# Side-chain replacements in a minibinder against the Der KH-like domain

The target is the KH-like domain of the GTPase Der from Streptococcus pneumoniae.

Target sequence: TRIPSAVLNDVIMDAIAINPTPTDKGKRLKIFYATQVATKPPTFVIFVNEEELMHFSYLRFLENQIRKAFVFEGTPIHLIARKRK

Starting minibinder sequence: SKELIKEFKSLAKIFLSKQPKSKKKIVEKVIKEVEKLNSVEEIFDYLEKLAEEGEQYLSMKLMPIIKELEEKYQ

A model of the two together, with the target as the first chain:
Amino acid sequence: TRIPSAVLNDVIMDAIAINPTPTDKGKRLKIFYATQVATKPPTFVIFVNEEELMHFSYLRFLENQIRKAFVFEGTPIHLIARKRK
Amino acid sequence: SKELIKEFKSLAKIFLSKQPKSKKKIVEKVIKEVEKLNSVEEIFDYLEKLAEEGEQYLSMKLMPIIKELEEKYQ
């Protein structure tokens, strides 16, 4: 099943409100938007200011929020952090 | 295309007009800046800047609009 980007982004924004994005070396991870790029398995690209700021623990946190929101429990899903440029 | 850009501006302004009155100042600024944009790349650059300046909510609500329009005009 394909999740509309607007709905996915709402989930991401709620997640950020619960657990703010990490800061490293004086720079904060900024998430610009997220979109689903595949369904088997569900795969989501999260566009960010710097890929290295997406710490593995934060990526796992987002993964769990998405799984909970869209009933992917027990389903492997993939999140990929990327810069647009 | 100019049609894509024009449609983005129209849809963005509709979304922005629905924001609560407490956001009136930032909404007016964003509308003004959006009117200046003339390419898909400029739209993405502006929305990323908007997020970096602290308006994550507005940026993340507007990004799907331009992404969906890109798919429509392919």

All structures and effects on binding described here are computed, and none has been measured.

## Binder helices 3 and 4 around target F32

The first variant, E48I/M60V, is compared with the starting design as the reference. Binder E48, on helix 3, lies against target F32 and forms a salt bridge with target R84, while binder M60, on helix 4, touches target N9, I12 and M13. The variant scores far below the reference and is discarded. The model cannot place it reliably on the target, so its contacts are unknown and the effects of the two replacements cannot be separated.

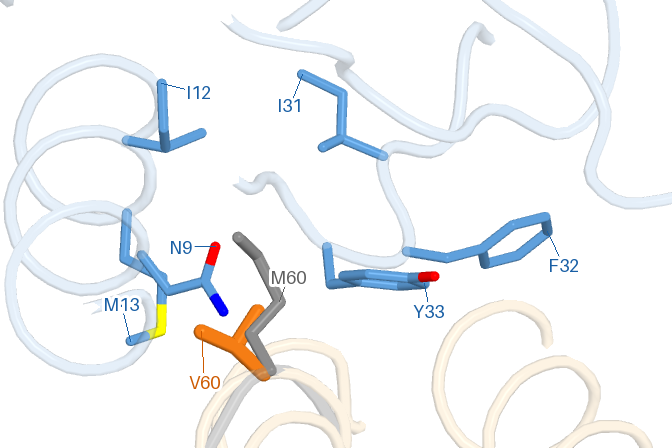
M60V laid onto the reference pose near target N9, I12, M13, I31, F32 and Y33, with the old side chain gray, the new one orange and target residues blue. These views use one predicted model apiece and draw its polar contacts as dashes; a bond that most other predictions lack is treated as absent in the text.

E52T/S59V replaces a glutamate that rests on target F32 and a serine that only grazes the same ring. Predicted binding is reduced, and the reference stands. Binder T52 leaves F32 and just brushes target K30, while binder V59 remains as marginal as the serine. Threonine may be too short to reach the ring, although both new residues are also β-branched, a shape that helices tend to disfavor.

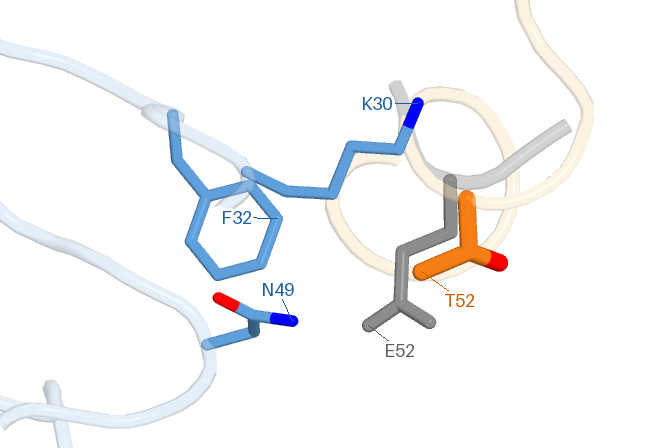
E52T with target K30, F32 and N49.

E48I alone removes the glutamate that meets target F32 and R84 while leaving binder M60 in place. By the model, this variant is much less likely to bind, and it is dropped. No dependable bound arrangement emerges. E48I is thus harmful enough without M60V, probably because isoleucine cannot pair with the arginine's positive charge.

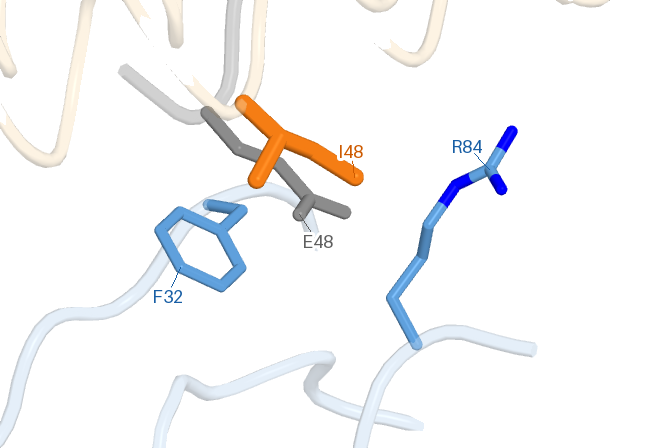
E48I with target F32 and R84.

E52M puts methionine in place of the other helix 3 glutamate that touches target F32. Predicted binding is improved, and the variant becomes the reference. Binder M52 contacts both F32 and target K30, and binder F44 gains a contact with target Y33. The old glutamate had no salt bridge to lose, and a long, flexible, nonpolar chain plausibly fits better against an aromatic ring and the hydrocarbon stem of a lysine.

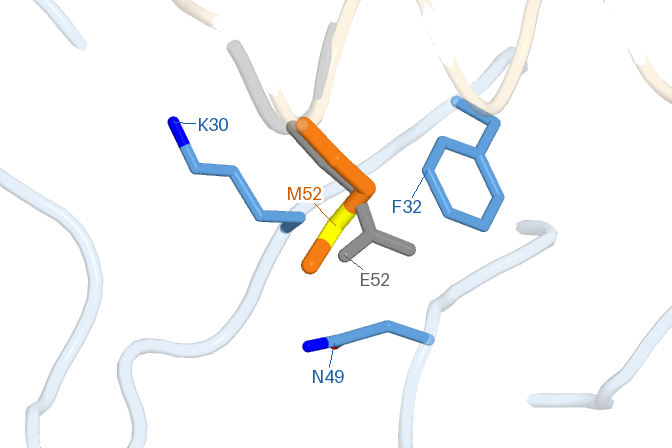
E52M with target K30, F32 and N49.

## Contacts with the target helix, Y33 and R84

In E48I/P64V, the glutamate at target F32 and R84 is replaced together with a helix 4 proline that touches S5, A6 and N9 in the target helix. The pair scores below the reference and is not kept. Binder I48 lies against F32 and R84 without a salt bridge, and binder V64 retains A6 and N9. Binder E41 also loses its salt bridges to target R84 and K85, and binder F44 parts from target Y33. Weaker charge pairing is a likely cause, though the valine's contribution is not isolated.

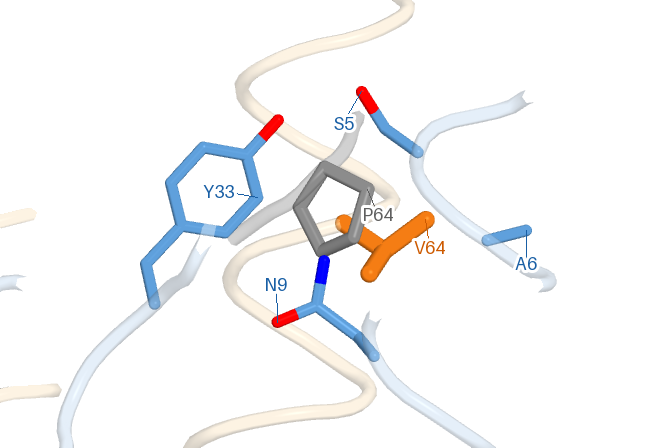
P64V with target S5, A6, N9 and Y33.

M63I/K67L changes two residues one turn apart on helix 4, both in contact with target Y33. The model rates this variant more likely to bind, making it the new reference. Binder I63 and L67 both stay on Y33, and L67 also reaches target S5. Compact nonpolar side chains may cover the tyrosine ring at less cost in flexibility than methionine and lysine, but the gain can be assigned only to the pair.

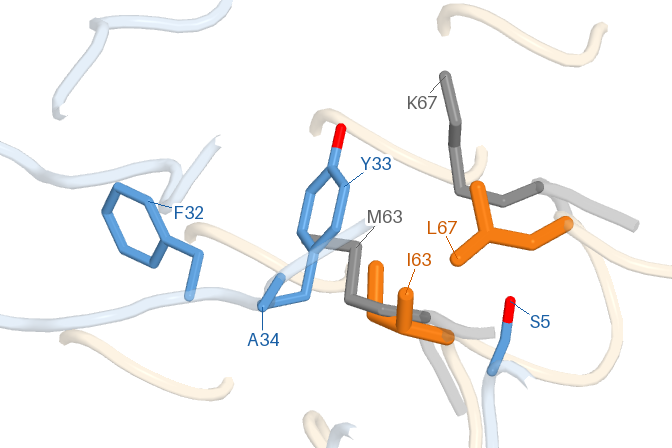
M63I/K67L with target S5, F32, Y33 and A34.

E48W introduces a large aromatic side chain where glutamate touches target F32 and pairs with target R84. Predicted binding is reduced, so the glutamate stays. The tryptophan contacts both residues, binder L47 and I63 now meet F32, and binder M52 gains a backbone hydrogen bond to target K30. However, neither binder position 48 nor binder E41 now forms a salt bridge with R84. The added contacts apparently fail to repay the lost charge pairing.

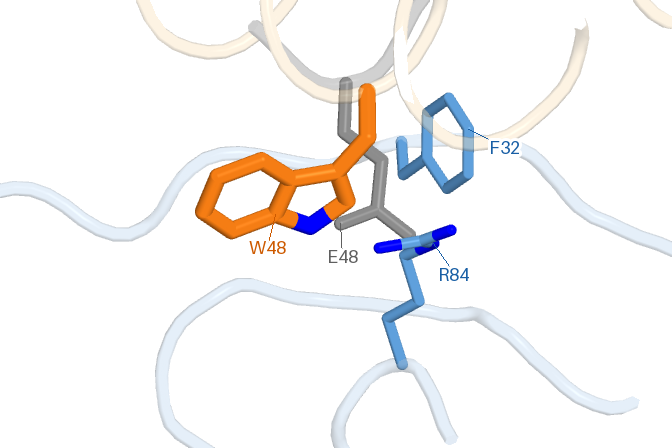
E48W with target F32 and R84.

E41D/P64V shortens an acid paired with target R84 and replaces the proline beside target S5, A6 and N9. This variant scores above the reference and takes its place. Binder D41 preserves the salt bridge, and binder V64 touches A6 and N9. Binder M52, I63 and L67 gain contacts with target N49, F32 and T35, respectively, while binder M60 loses target I12 and binder K61 loses target M13. Removing a proline may let helix 4 settle more favorably, but the shorter acid could also contribute. The contrast with E48I/P64V shows that a replacement from a losing pair can still belong in a better design.

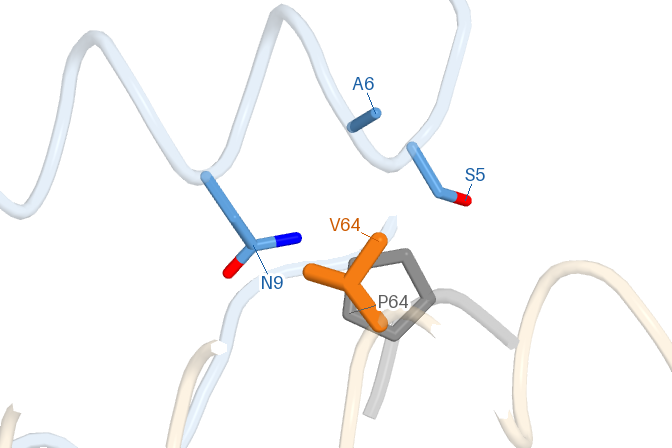
P64V with target S5, A6 and N9.

## The target strand at F32 and Y33

A51V/I63K alters a small alanine against target F32 and an isoleucine spanning target F32 and Y33. Predicted binding is greatly reduced, and neither replacement is retained. The variant has no trustworthy modelled position, leaving the cause uncertain. Valine might crowd the phenylalanine, or lysine might bury a charge against the aromatic rings.

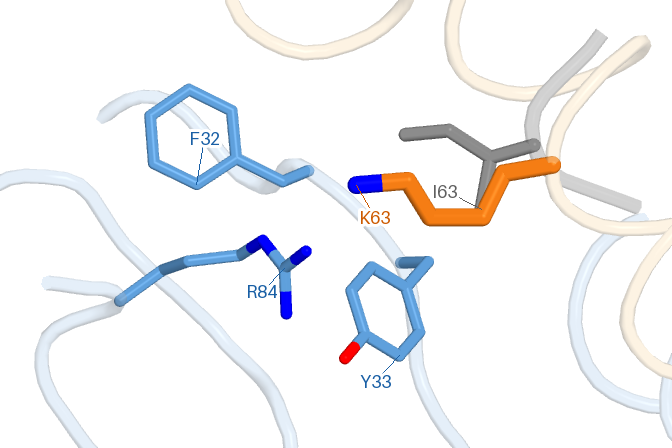
I63K with target F32, Y33 and R84.

F44I/I66L replaces a phenylalanine touching target Y33 and R84, along with an isoleucine that makes no consistent target contact. By the model, the result is less likely to bind, and the reference is kept. Binder I44 holds on to R84 but loses Y33, while binder L66 still has no lasting contact. The smaller residue at position 44 probably cannot span both partners, though an effect of I66L within the binder remains possible.

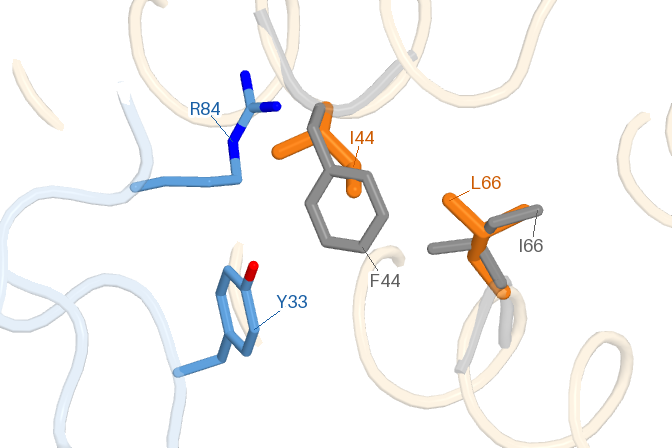
F44I/I66L with target Y33 and R84.

## Contacts around target K30 and I31

M52H/E68F exchanges the methionine lying among target K30, F32 and N49 and a glutamate that skims target A6. The variant scores far below the reference and is set aside. Its placement is too uncertain for contacts to explain the result. Histidine is more polar and less flexible than methionine and may fit poorly, but the new phenylalanine could also be responsible.

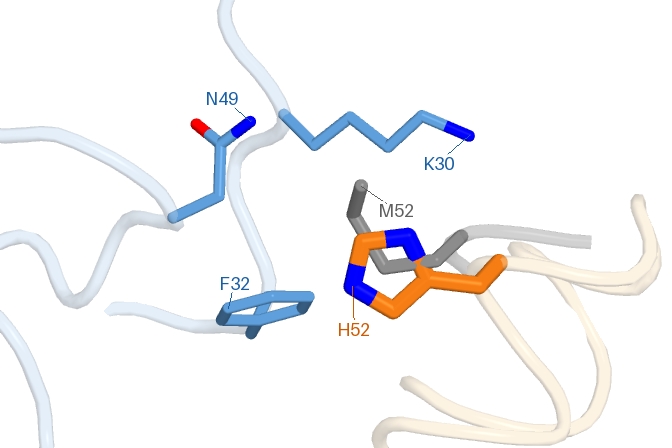
M52H with target K30, F32 and N49.

Q56L/Y57F removes polar groups from two helix 4 neighbors: the glutamine hydrogen-bonds to the backbone of target I31, and the tyrosine lightly touches target M13. Predicted binding is sharply reduced, leaving the reference as it is. Binder F57 makes fuller contact with M13, but binder L56 only grazes target I16 and I31. Loss of the hydrogen bond is the likelier cause, since a leucine side chain cannot satisfy a polar backbone group.

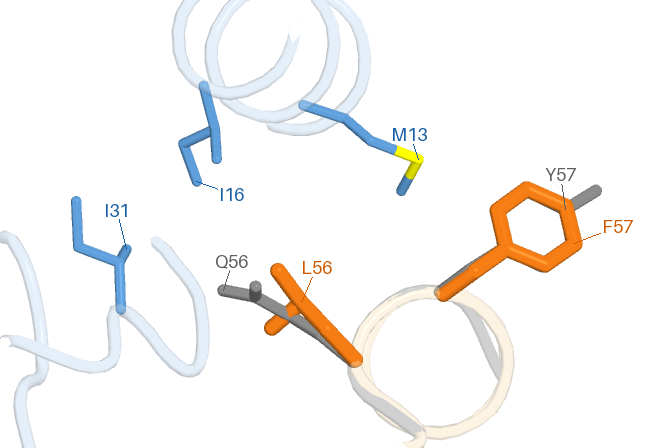
Q56L/Y57F with target M13, I16 and I31.

M52W, made alone, enlarges the side chain that contacts target K30, F32 and N49. The model finds the variant far less likely to bind, and methionine is retained. No reliable complex is predicted, but a rigid indole may simply be too bulky here. Together with the threonine and histidine variants, this suggests that the site favors reach and flexibility as well as nonpolar character.

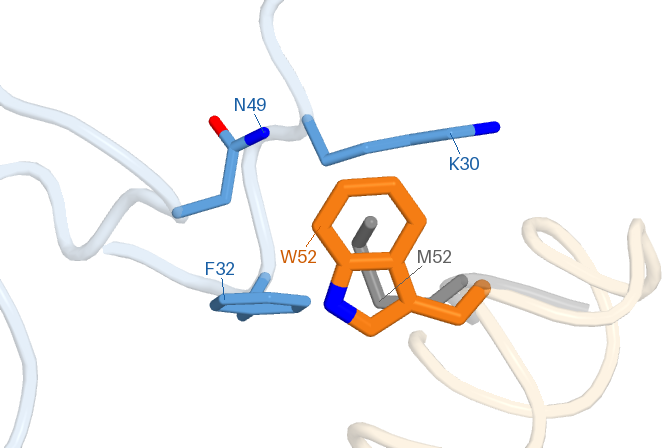
M52W with target K30, F32 and N49.

## Binder helix 3 and the target's basic tail

F44W/E48V replaces the phenylalanine at target Y33 and R84 and the glutamate at target F32 and R84. It scores far below the reference and is not carried forward. Binder W44 keeps both partners and binder K61 regains target M13, but binder V48 touches only F32. The salt bridge from position 48 is gone, as are those from binder D41 to R84 and from binder D45 to target R84 and K85. Loss of this charged network plausibly explains the decline, although either replacement could help disrupt it.

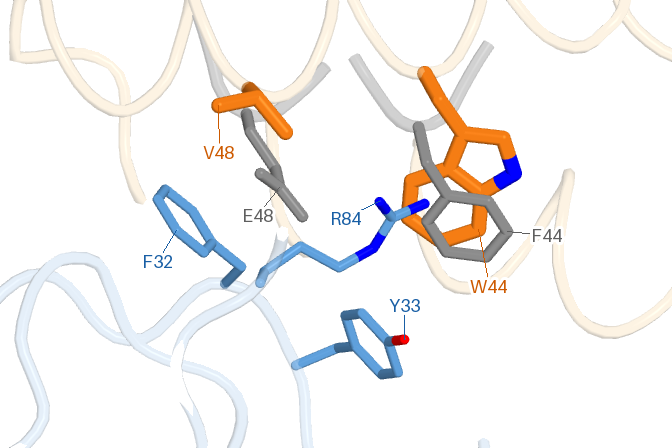
F44W/E48V with target F32, Y33 and R84.

D45E/Q56M lengthens the aspartate paired with target R84 and K85 and replaces the glutamine bonded to the target I31 backbone. Predicted binding is strongly reduced, and the reference holds. Binder E45 scarcely touches R84 despite keeping its charge, and binder M56 lies against target I16, K30 and I31 without the hydrogen bond. Binder E48 gains packing against R84, but binder D41 loses its salt bridge, binder L67 leaves target T35, and binder E71 loses a hydrogen bond to target S5. Precisely placed polar contacts appear to matter more than the added packing, though neither replacement is isolated.

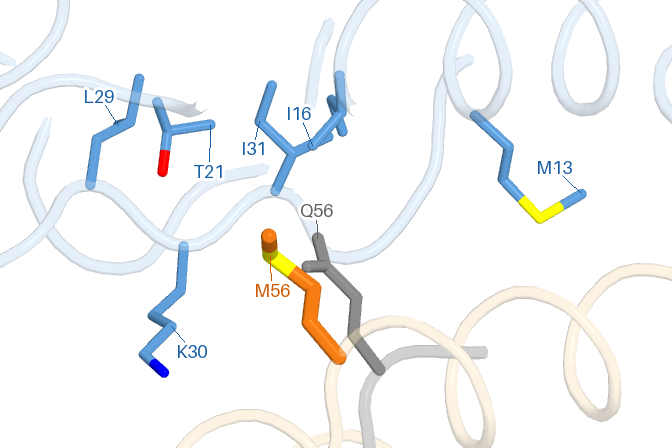
Q56M with target M13, I16, T21, L29, K30 and I31.

L47K/E48I changes a leucine with no persistent target contact and the glutamate that engages target F32 and R84. This variant scores far below the reference and is discarded. The model gives it no dependable position on the target. Removing an acid and adding a lysine probably makes helix 3 a poorer match for the arginine, and losing the leucine may also weaken the binder's own fold.

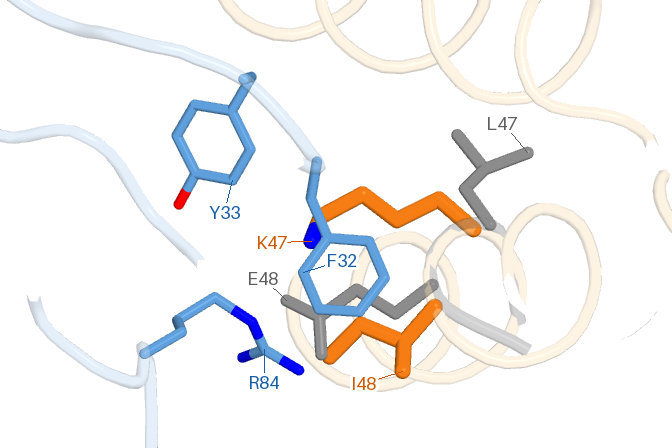
L47K/E48I laid onto the reference pose near target F32, Y33 and R84.

## The whole interface

The best design overall is the reference established by E41D/P64V, which carries E41D/E52M/M63I/P64V/K67L relative to the start. It scores far above the starting design, and its interface is predicted with confidence.

Final sequence: SKELIKEFKSLAKIFLSKQPKSKKKIVEKVIKEVEKLNSVDEIFDYLEKLAMEGEQYLSMKLIVIILELEEKYQ

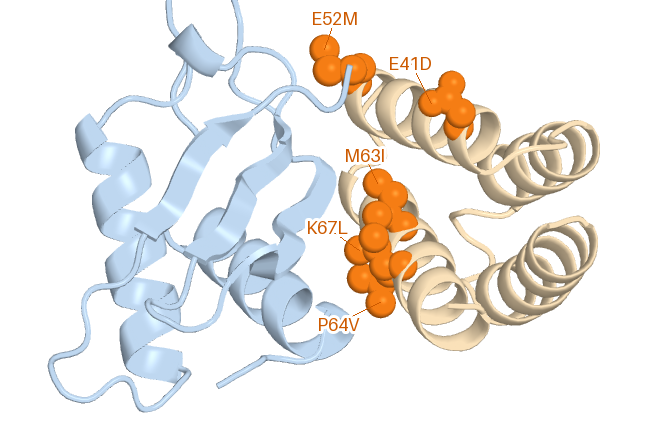
The final complex, with the target pale blue, the binder pale orange and side chains that differ from the start as orange spheres.

The predictions favor an acidic face on binder helix 3, with D41, D45 and E48 pairing with target R84, and D45 also with target K85. Position 48 has the strongest support, since every variant with isoleucine, valine or tryptophan there scores below its reference.

They also favor nonpolar cover over target F32 and Y33, supplied by the binder's aromatic F44, small A51, flexible M52 and aliphatic I63 and L67. Of these, only methionine at 52 is supported by single replacements. Against the target helix, the best design places nonpolar M60 and V64, with binder K61 paired to target D10 and binder E71 hydrogen-bonded to target S5. Binder position 56 appears to need a side chain such as glutamine that can hydrogen-bond to the target I31 backbone.

The predictions argue against trading these salt bridges or the backbone hydrogen bond for more hydrophobic contact, and against short or ring-shaped side chains at binder position 52. On the weaker evidence of paired replacements, they also disfavor a longer acid at 45, isoleucine at 44 and lysine at 47 or 63.